# Editing a minibinder against a zinc-ribbon protein

Target, a zinc-ribbon domain-containing protein from Pseudomonadaceae (possibly one domain of it): MALIECHECKREISDQAKVCPGCGAKVRGEPKSYAWLWTILILLAGFVWYSTVTTKEQRQDQMAYELCLQDMKKFPGNPIVAGTCTMLRDKYKAKYHREP

Starting binder, 84 residues: SKEMLEAIRDAFYEIGNKLAKKRDKLTEKLTKLIREAEESGEPMSPNERAESENLQDEINDIEIEIFMIKLIIVLVLQLIAHAN

Backbone model:
Amino acid sequence: MALIECHECKREISDQAKVCPGCGAKVRGEPKSYAWLWTILILLAGFVWYSTVTTKEQRQDQMAYELCLQDMKKFPGNPIVAGTCTMLRDKYKAKYHREP
Amino acid sequence: SKEMLEAIRDAFYEIGNKLAKKRDKLTEKLTKLIREAEESGEPMSPNERAESENLQDEINDIEIEIFMIKLIIVLVLQLIAHAN
Repeated sequence: MALIECHECKREISDQAKVCPGCGAKVRGEPKSYAWLWTILILLAGFVWYSTVTTKEQRQDQMAYELCLQDMKKFPGNPIVAGTCTMLRDKYKAKYHREP
Repeated sequence: SKEMLEAIRDAFYEIGNKLAKKRDKLTEKLTKLIREAEESGEPMSPNERAESENLQDEINDIEIEIFMIKLIIVLVLQLIAHAN
């Protein structure tokens, strides 16, 4: 069992404690696990990278943006769709220095 | 498997939308807490401060999840474009 230092009172406490018994400050909440999201991201990024090394990328990146614009029509008012399209536009612009 | 990729895309769009709605509710609650404290003219109590910090932490966690979901969707869209 490891000991950590409270950021408020500098008292040593268990790393399992969520509240310091000396000062009542919140030391840490339970860590949220992002491992499943990170695992999905790493696998997809690797697959996309492998695929793009073997094909022409610029036309495919433009098509991905156009697919996202179609999705905006399919799911109007979904902010995730709009945000995804902005990400694709920004990535295309950074990579190719042109609008898609 | 283009249909499979499109189903995955739609599922993550829905998951992200639900998270965005949850974040909006928490942001509204946090904004109300801060506004009520400012209108009262009194400093926040320790309990109010703790609640605002917990709300901010939860909002930050959701924003990280939303960002990762958008990245997943970007990659799925690129895979769909590759299949065409």

The site is a mostly helical surface running from target Q60 to K91, where hydrophobic residues such as L67, M87 and L88 mix with charged ones such as D61, D71 and K91. The binder approaches it with two helices.

Every structure and outcome here is a model's prediction, untested by experiment. Each mutant is made from, and compared with, the working design, the best one so far.

## G16A and N54L

Are G16A and N54L likely to hurt the interaction with the target?

Result: Yes, the model expects them to. Binder G16 only grazes target I80, as binder N54 does target K26. Both replacements are more hydrophobic, but the mutant cannot be placed reliably, so the cause is unclear.

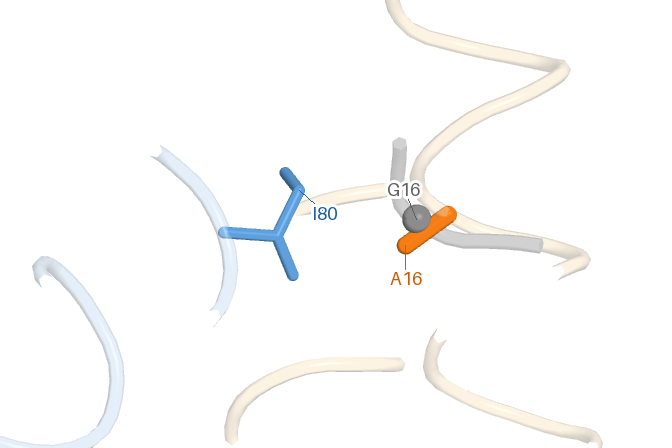
G16A near target I80, with the old side chain gray, the new one orange and target residues blue. Dashes in these pictures mark polar contacts in a single prediction; the text goes by what most predictions agree on, which may be fewer bonds.

## Y13V and N17K

If the binder carried Y13V and N17K, would it bind more strongly?

Result: No, binding is predicted to weaken. In helix 1, binder Y13 hydrogen-bonds to target D71, makes a backbone hydrogen bond with N78 and rests against F75 and V81. Binder N17 also meets target N78. The mutant's pose is uncertain, but valine lacks tyrosine's reach and hydroxyl, a plausible cost.

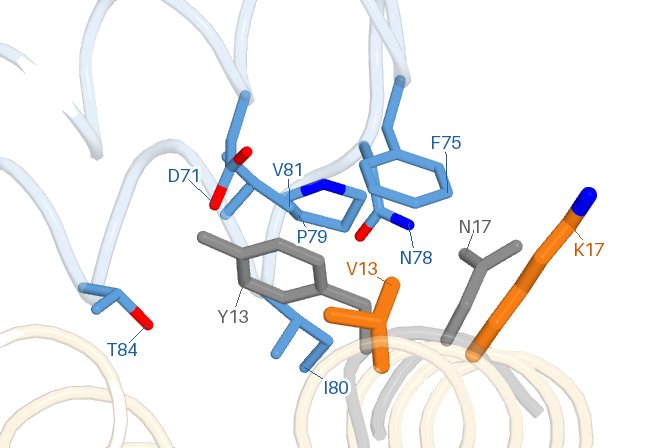
Y13V and N17K beside target D71, F75, N78 and V81.

## Q78S and A81E

True or false: Q78S with A81E makes a weaker binder.

Result: True, according to the prediction. In helix 2, binder Q78 makes only glancing contacts, while A81 nestles against target Q60, M63 and A64. A charged glutamate may suit that spot poorly, though no dependable pose confirms this.

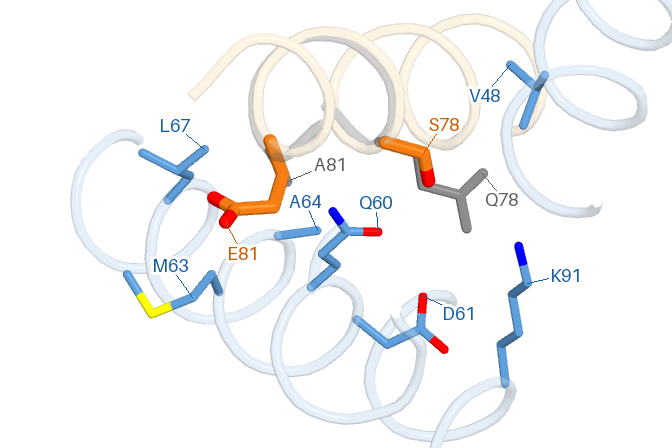
Q78S and A81E near target Q60, D61, M63 and A64.

## F12I and A81M

Does the mutant with F12I and A81M bind more tightly than the working design?

Result: No, less tightly in the model. Binder F12 just brushes target I40. Methionine at binder 81 adds bulk without charge beside target M63 and A64, so space may be the issue, but the mutant's placement is unresolved.

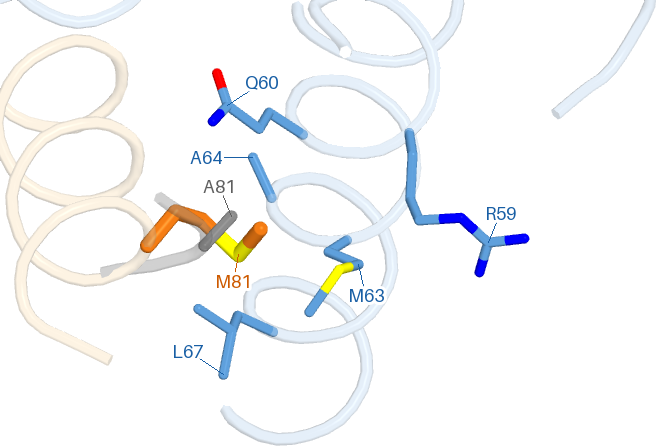
A81M against target Q60, M63 and A64.

## M68A and I73F

Could you say whether M68A and I73F are likely to harm binding?

Result: Yes, harm is predicted. Binder M68 lies against target L37 and W38, and binder I73 against target T84. One edit removes hydrophobic surface and the other adds a rigid ring. With no trustworthy pose, either could be responsible.

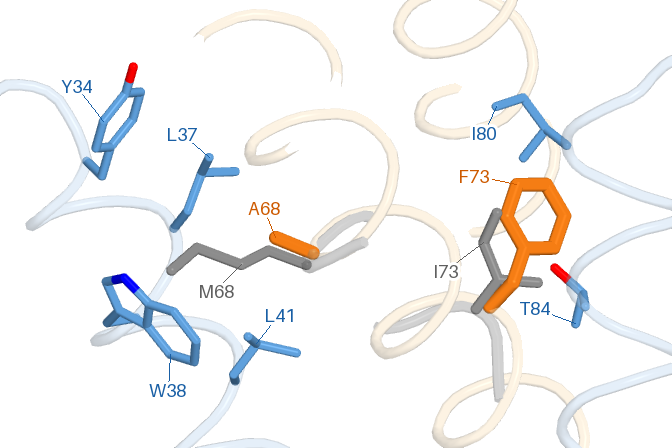
M68A and I73F with target L37, W38 and T84.

## L75T

With L75T, would binding get stronger?

Result: Yes, it is predicted to strengthen. Binder L75 touches target L44, A45 and V48, in a hydrophobic stretch outside the site, whereas T75 has no lasting target contact. The contacts do not explain the gain, though a smaller, more polar residue might discourage a competing arrangement with that stretch. L75T joins the working design.

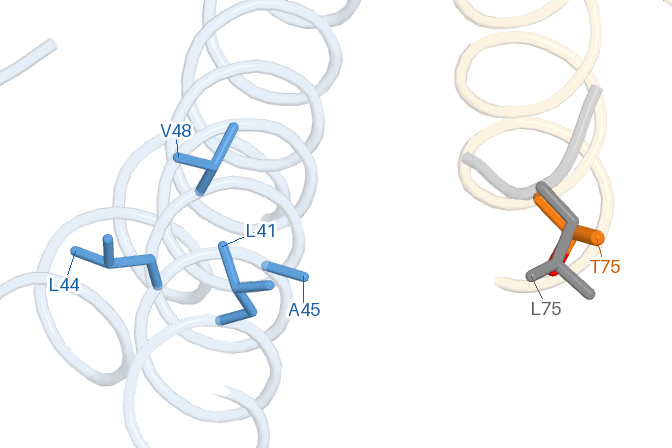
L75T near target L44, A45 and V48.

## F67W and A81F

True or false: F67W with A81F weakens binding.

Result: True, and the predicted loss is large. Binder F67 leans on target M87, and binder A81 on target Q60, M63 and A64. Both grow, so crowding is plausible, but the model finds no convincing pose.

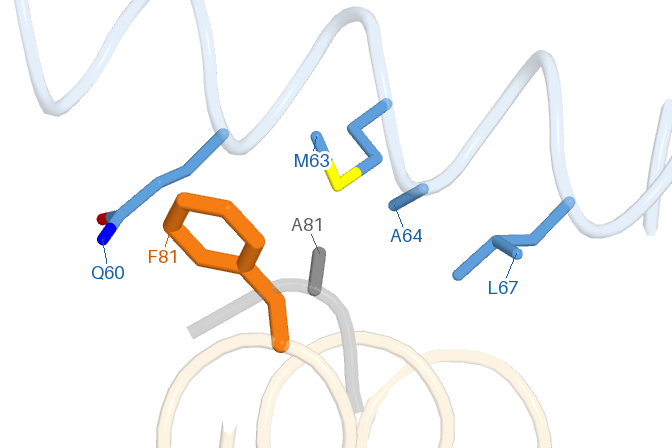
A81F laid onto the earlier design's pose, beside target Q60, M63, A64 and L67.

## A81P and N84D

Do A81P and N84D give a tighter binder than the working design?

Result: No, a looser one is predicted. Binder P81 keeps target Q60 and M63 but trades A64 for L67, while binder D84 loses asparagine's contact with target M63. Binder L77 and Q78 newly reach target L88, without making up the difference. Proline lacks a backbone NH and may disturb the helix end.

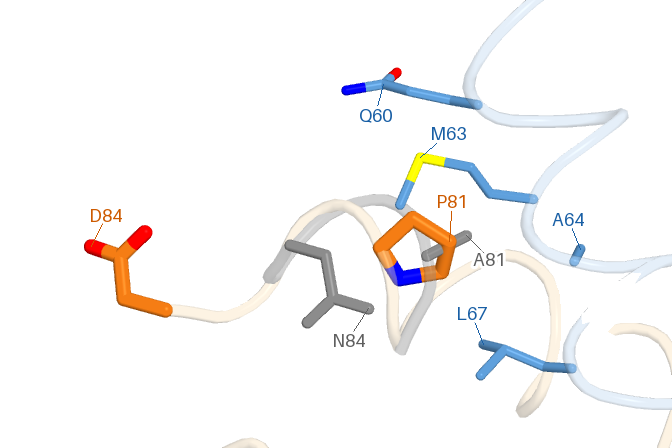
A81P and N84D near target Q60, M63, A64 and L67.

## R9V

Is R9V likely to hurt the interaction?

Result: Yes, the computed interaction suffers. Binder R9 forms a salt bridge with target D71, which the short, neutral valine hardly reaches. Binder D10 now also sits near that like-charged aspartate, and binder K70 loses target I80. The salt bridge appears to outweigh arginine's unfavorable closeness to target K74.

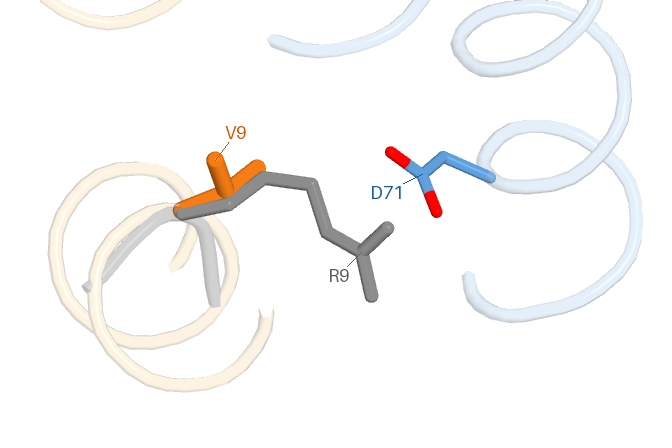
R9V beside target D71, with the old binder laid onto the new pose.

## K70R and A81S

If the binder carried K70R and A81S, would its hold strengthen?

Result: No, it is expected to weaken sharply. Binder R70 keeps lysine's contacts with target I80, G83 and M87 and adds a hydrogen bond to the backbone of P79. Binder S81 keeps alanine's contacts and adds one to the backbone of target Q60. Binder D10 loses target F75. These changes hardly explain the drop, although polar groups pay to shed water, so extra hydrogen bonds need not help.

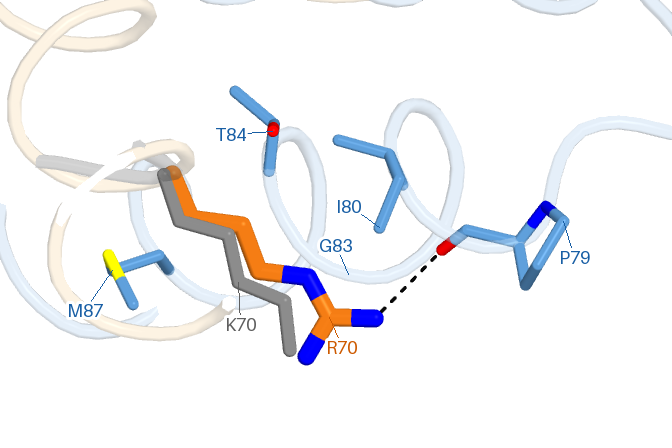
K70R near target P79, I80, G83 and M87, with the old binder laid onto the new pose.

## N17S and I80F

True or false: N17S with I80F makes a weaker binder.

Result: True, much weaker by prediction. The shorter binder S17 only skims target N78, which asparagine rested against. Binder F80 meets target L67 just as isoleucine did, and binder N84 loses target M63. The interface seems to loosen at both ends, with neither edit isolated.

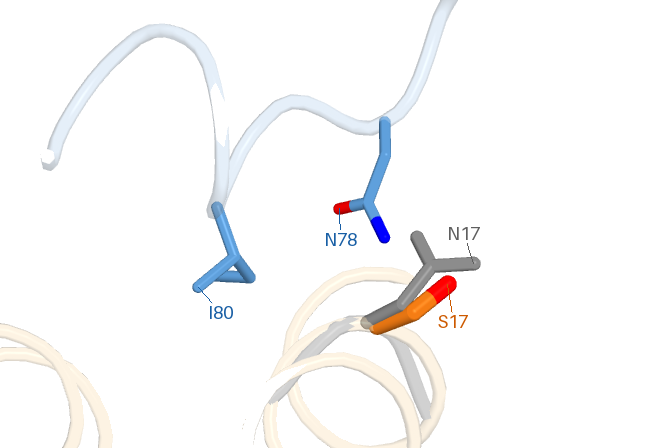
N17S near target N78 and I80, with the old binder laid onto the new pose.

## I66W and V74W

Does the I66W and V74W mutant bind more tightly than the working design?

Result: No, far less tightly in the model. Binder I66 grazes target I80, while binder V74 fits against target M87 and L88. Tryptophan may be too large for valine's place, but the pose is too uncertain to tell.

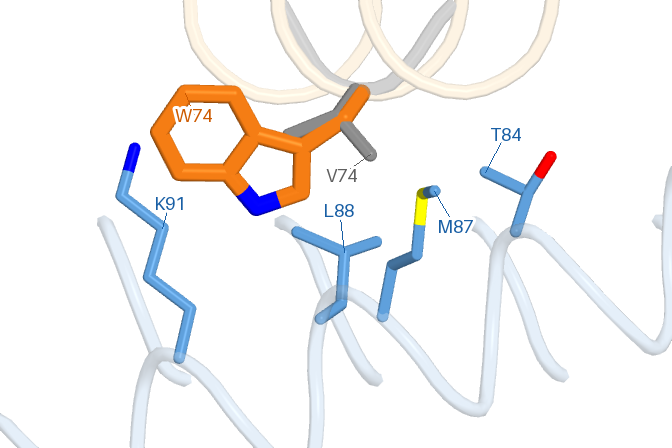
V74W laid onto the earlier design's pose, among target T84, M87, L88 and K91.

## L77I and Q78E

Are L77I and Q78E likely to damage the interaction?

Result: No, they are predicted to help. Binder L77 meets only target C68, whereas I77 also reaches A64 and L88. Binder E78 turns glutamine's faint contact with target K91 into a salt bridge. Broader hydrophobic contact and charge pairing could both contribute, and both edits are kept.

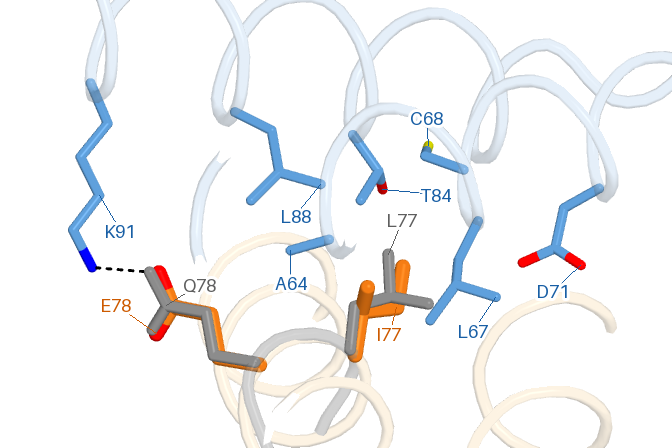
L77I and Q78E with target A64, C68, L88 and K91.

## K70M and H82Q

Would K70M with H82Q strengthen binding?

Result: Yes, stronger binding is predicted. Binder M70 touches target G83 and M87 as lysine did, but brings no charge to this nonpolar patch. Binder Q82 gives up histidine's hydrogen bond to target Q60, so that bond appears dispensable. The pair is carried forward, its credit shared.

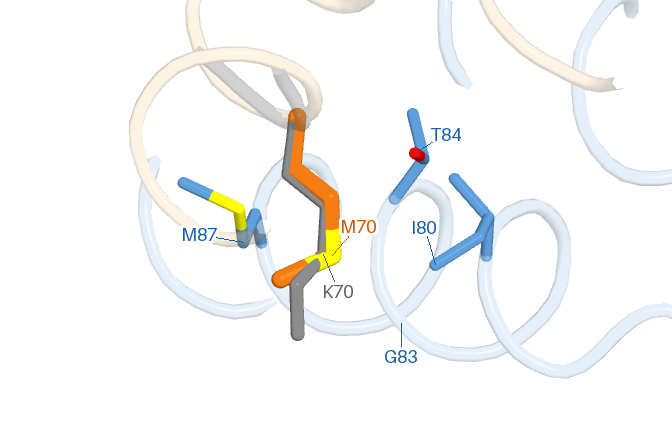
K70M against target I80, G83, T84 and M87.

## L71S and I77F

True or false: L71S with I77F weakens the binder's hold.

Result: False, the modelled hold becomes stronger. Binder S71 largely lets go of target M87. Binder F77 leaves target A64 but spreads across L67, C68, D71, T84 and L88, suggesting that the ring fills the space between the target's helices. Binder N17 gains a hydrogen bond to target N78, and binder M70 reaches target I80. Binder R9 lies less closely against target D71 and moves clear of target K74, which loses its salt bridge with binder D10. Both edits stay.

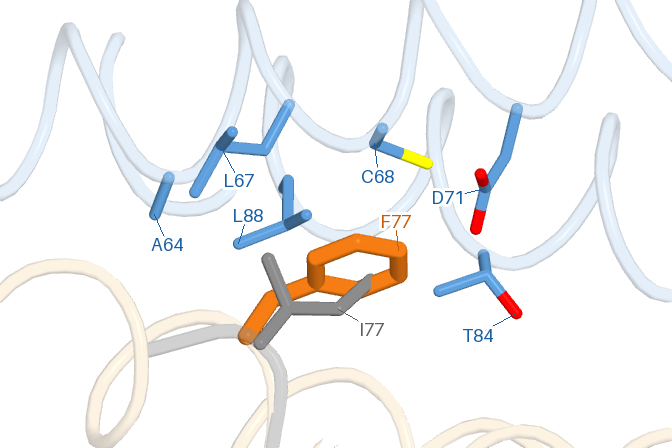
I77F among target L67, C68, D71, T84 and L88.

## M70F and Q82S

Do M70F and Q82S bind the target more tightly than the working design does?

Result: No, the prediction is for looser binding. Binder F70 meets the same target I80, G83 and M87 as methionine, and binder 82 remains on the fringe of target Q60. The contacts offer no explanation, though a flexible chain may follow this surface better than a ring.

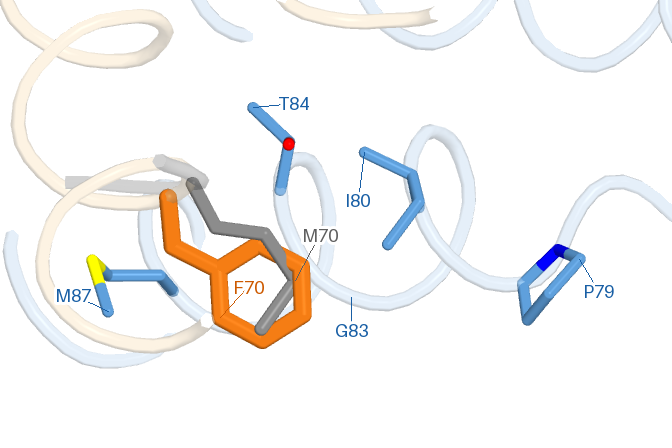
M70F over target I80, G83 and M87.

## G16E and E78Q

Should we expect G16E and E78Q to hurt the interaction?

Result: Yes, badly, in the model. G16E introduces bulk and charge near target I80. E78Q removes the charge that pairs with target K91, though it would also ease repulsion from target D61. No reliable pose emerges to separate these effects.

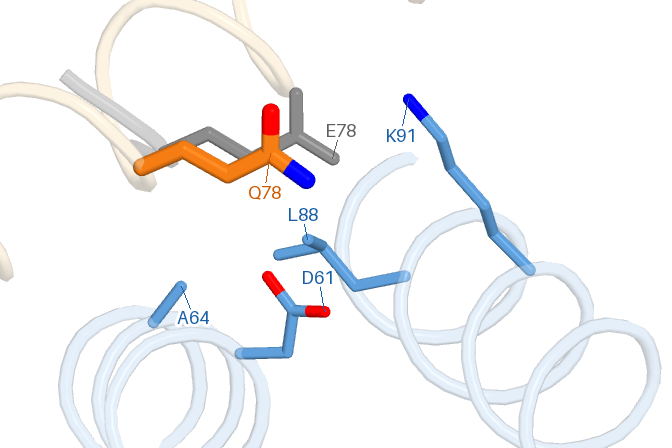
E78Q near target D61 and K91.

## G16I and F77M

If the binder carried G16I and F77M, would binding improve?

Result: No, it is predicted to become much weaker. Methionine at binder 77 gives up the ring that spans target L67, C68, D71, T84 and L88. Yet isoleucine at binder 16 may crowd target I80, and the mutant's position is uncertain, so the ring's share is unknown.

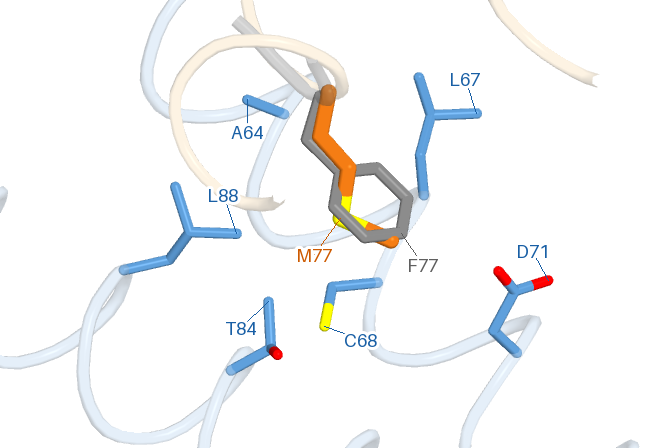
F77M laid onto the earlier design's pose, among target L67, C68, D71, T84 and L88.

## F67Y

True or false: F67Y makes a weaker binder.

Result: False; predicted binding barely shifts. Binder Y67 rests on target M87 as phenylalanine does, and its hydroxyl finds no target partner. The working design keeps F67.

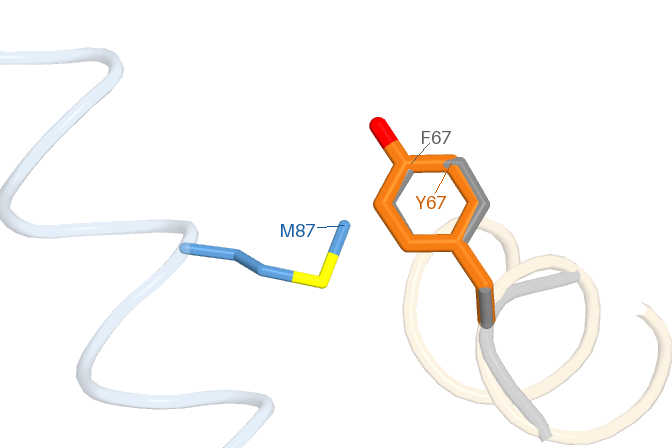
F67Y beside target M87.

## The final design

The best design carries K70M, L71S, L75T, L77F, Q78E and H82Q. It is predicted to bind far better than the start, and its interface is modelled with confidence.

Final sequence: SKEMLEAIRDAFYEIGNKLAKKRDKLTEKLTKLIREAEESGEPMSPNERAESENLQDEINDIEIEIFMIMSIIVTVFELIAQAN

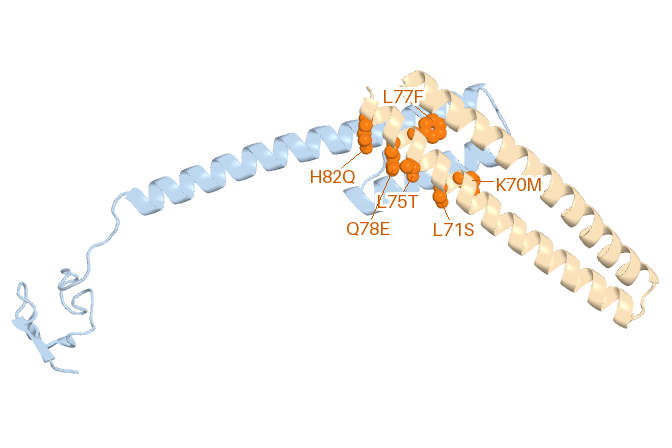
The final complex, with the target pale blue, the binder pale orange and side chains that differ from the start as orange spheres.

## What this target wants

The predictions favor a hydrophobic face on binder helix 2: phenylalanine at 77 between target L67, C68, T84 and L88, methionine at 70 over target I80, G83 and M87, and phenylalanine or tyrosine at 67 on target M87. Binder I73, V74, I80 and a small A81 complete that face.

Around it, they favor matched polar partners: binder R9 and Y13 for target D71, binder N17 for target N78, and binder E78 for target K91. Threonine is preferred to leucine at binder 75, and the final interface leaves the target's hydrophobic stretch around L44 unused.

They argue against losing R9's charge and, more tentatively, against replacing binder G16 or A81 or adding large rings at 70, 73, 74 or 80. Those tentative warnings, like the preferences at 70, 77 and 78, rest on paired edits, so no single residue's share is established.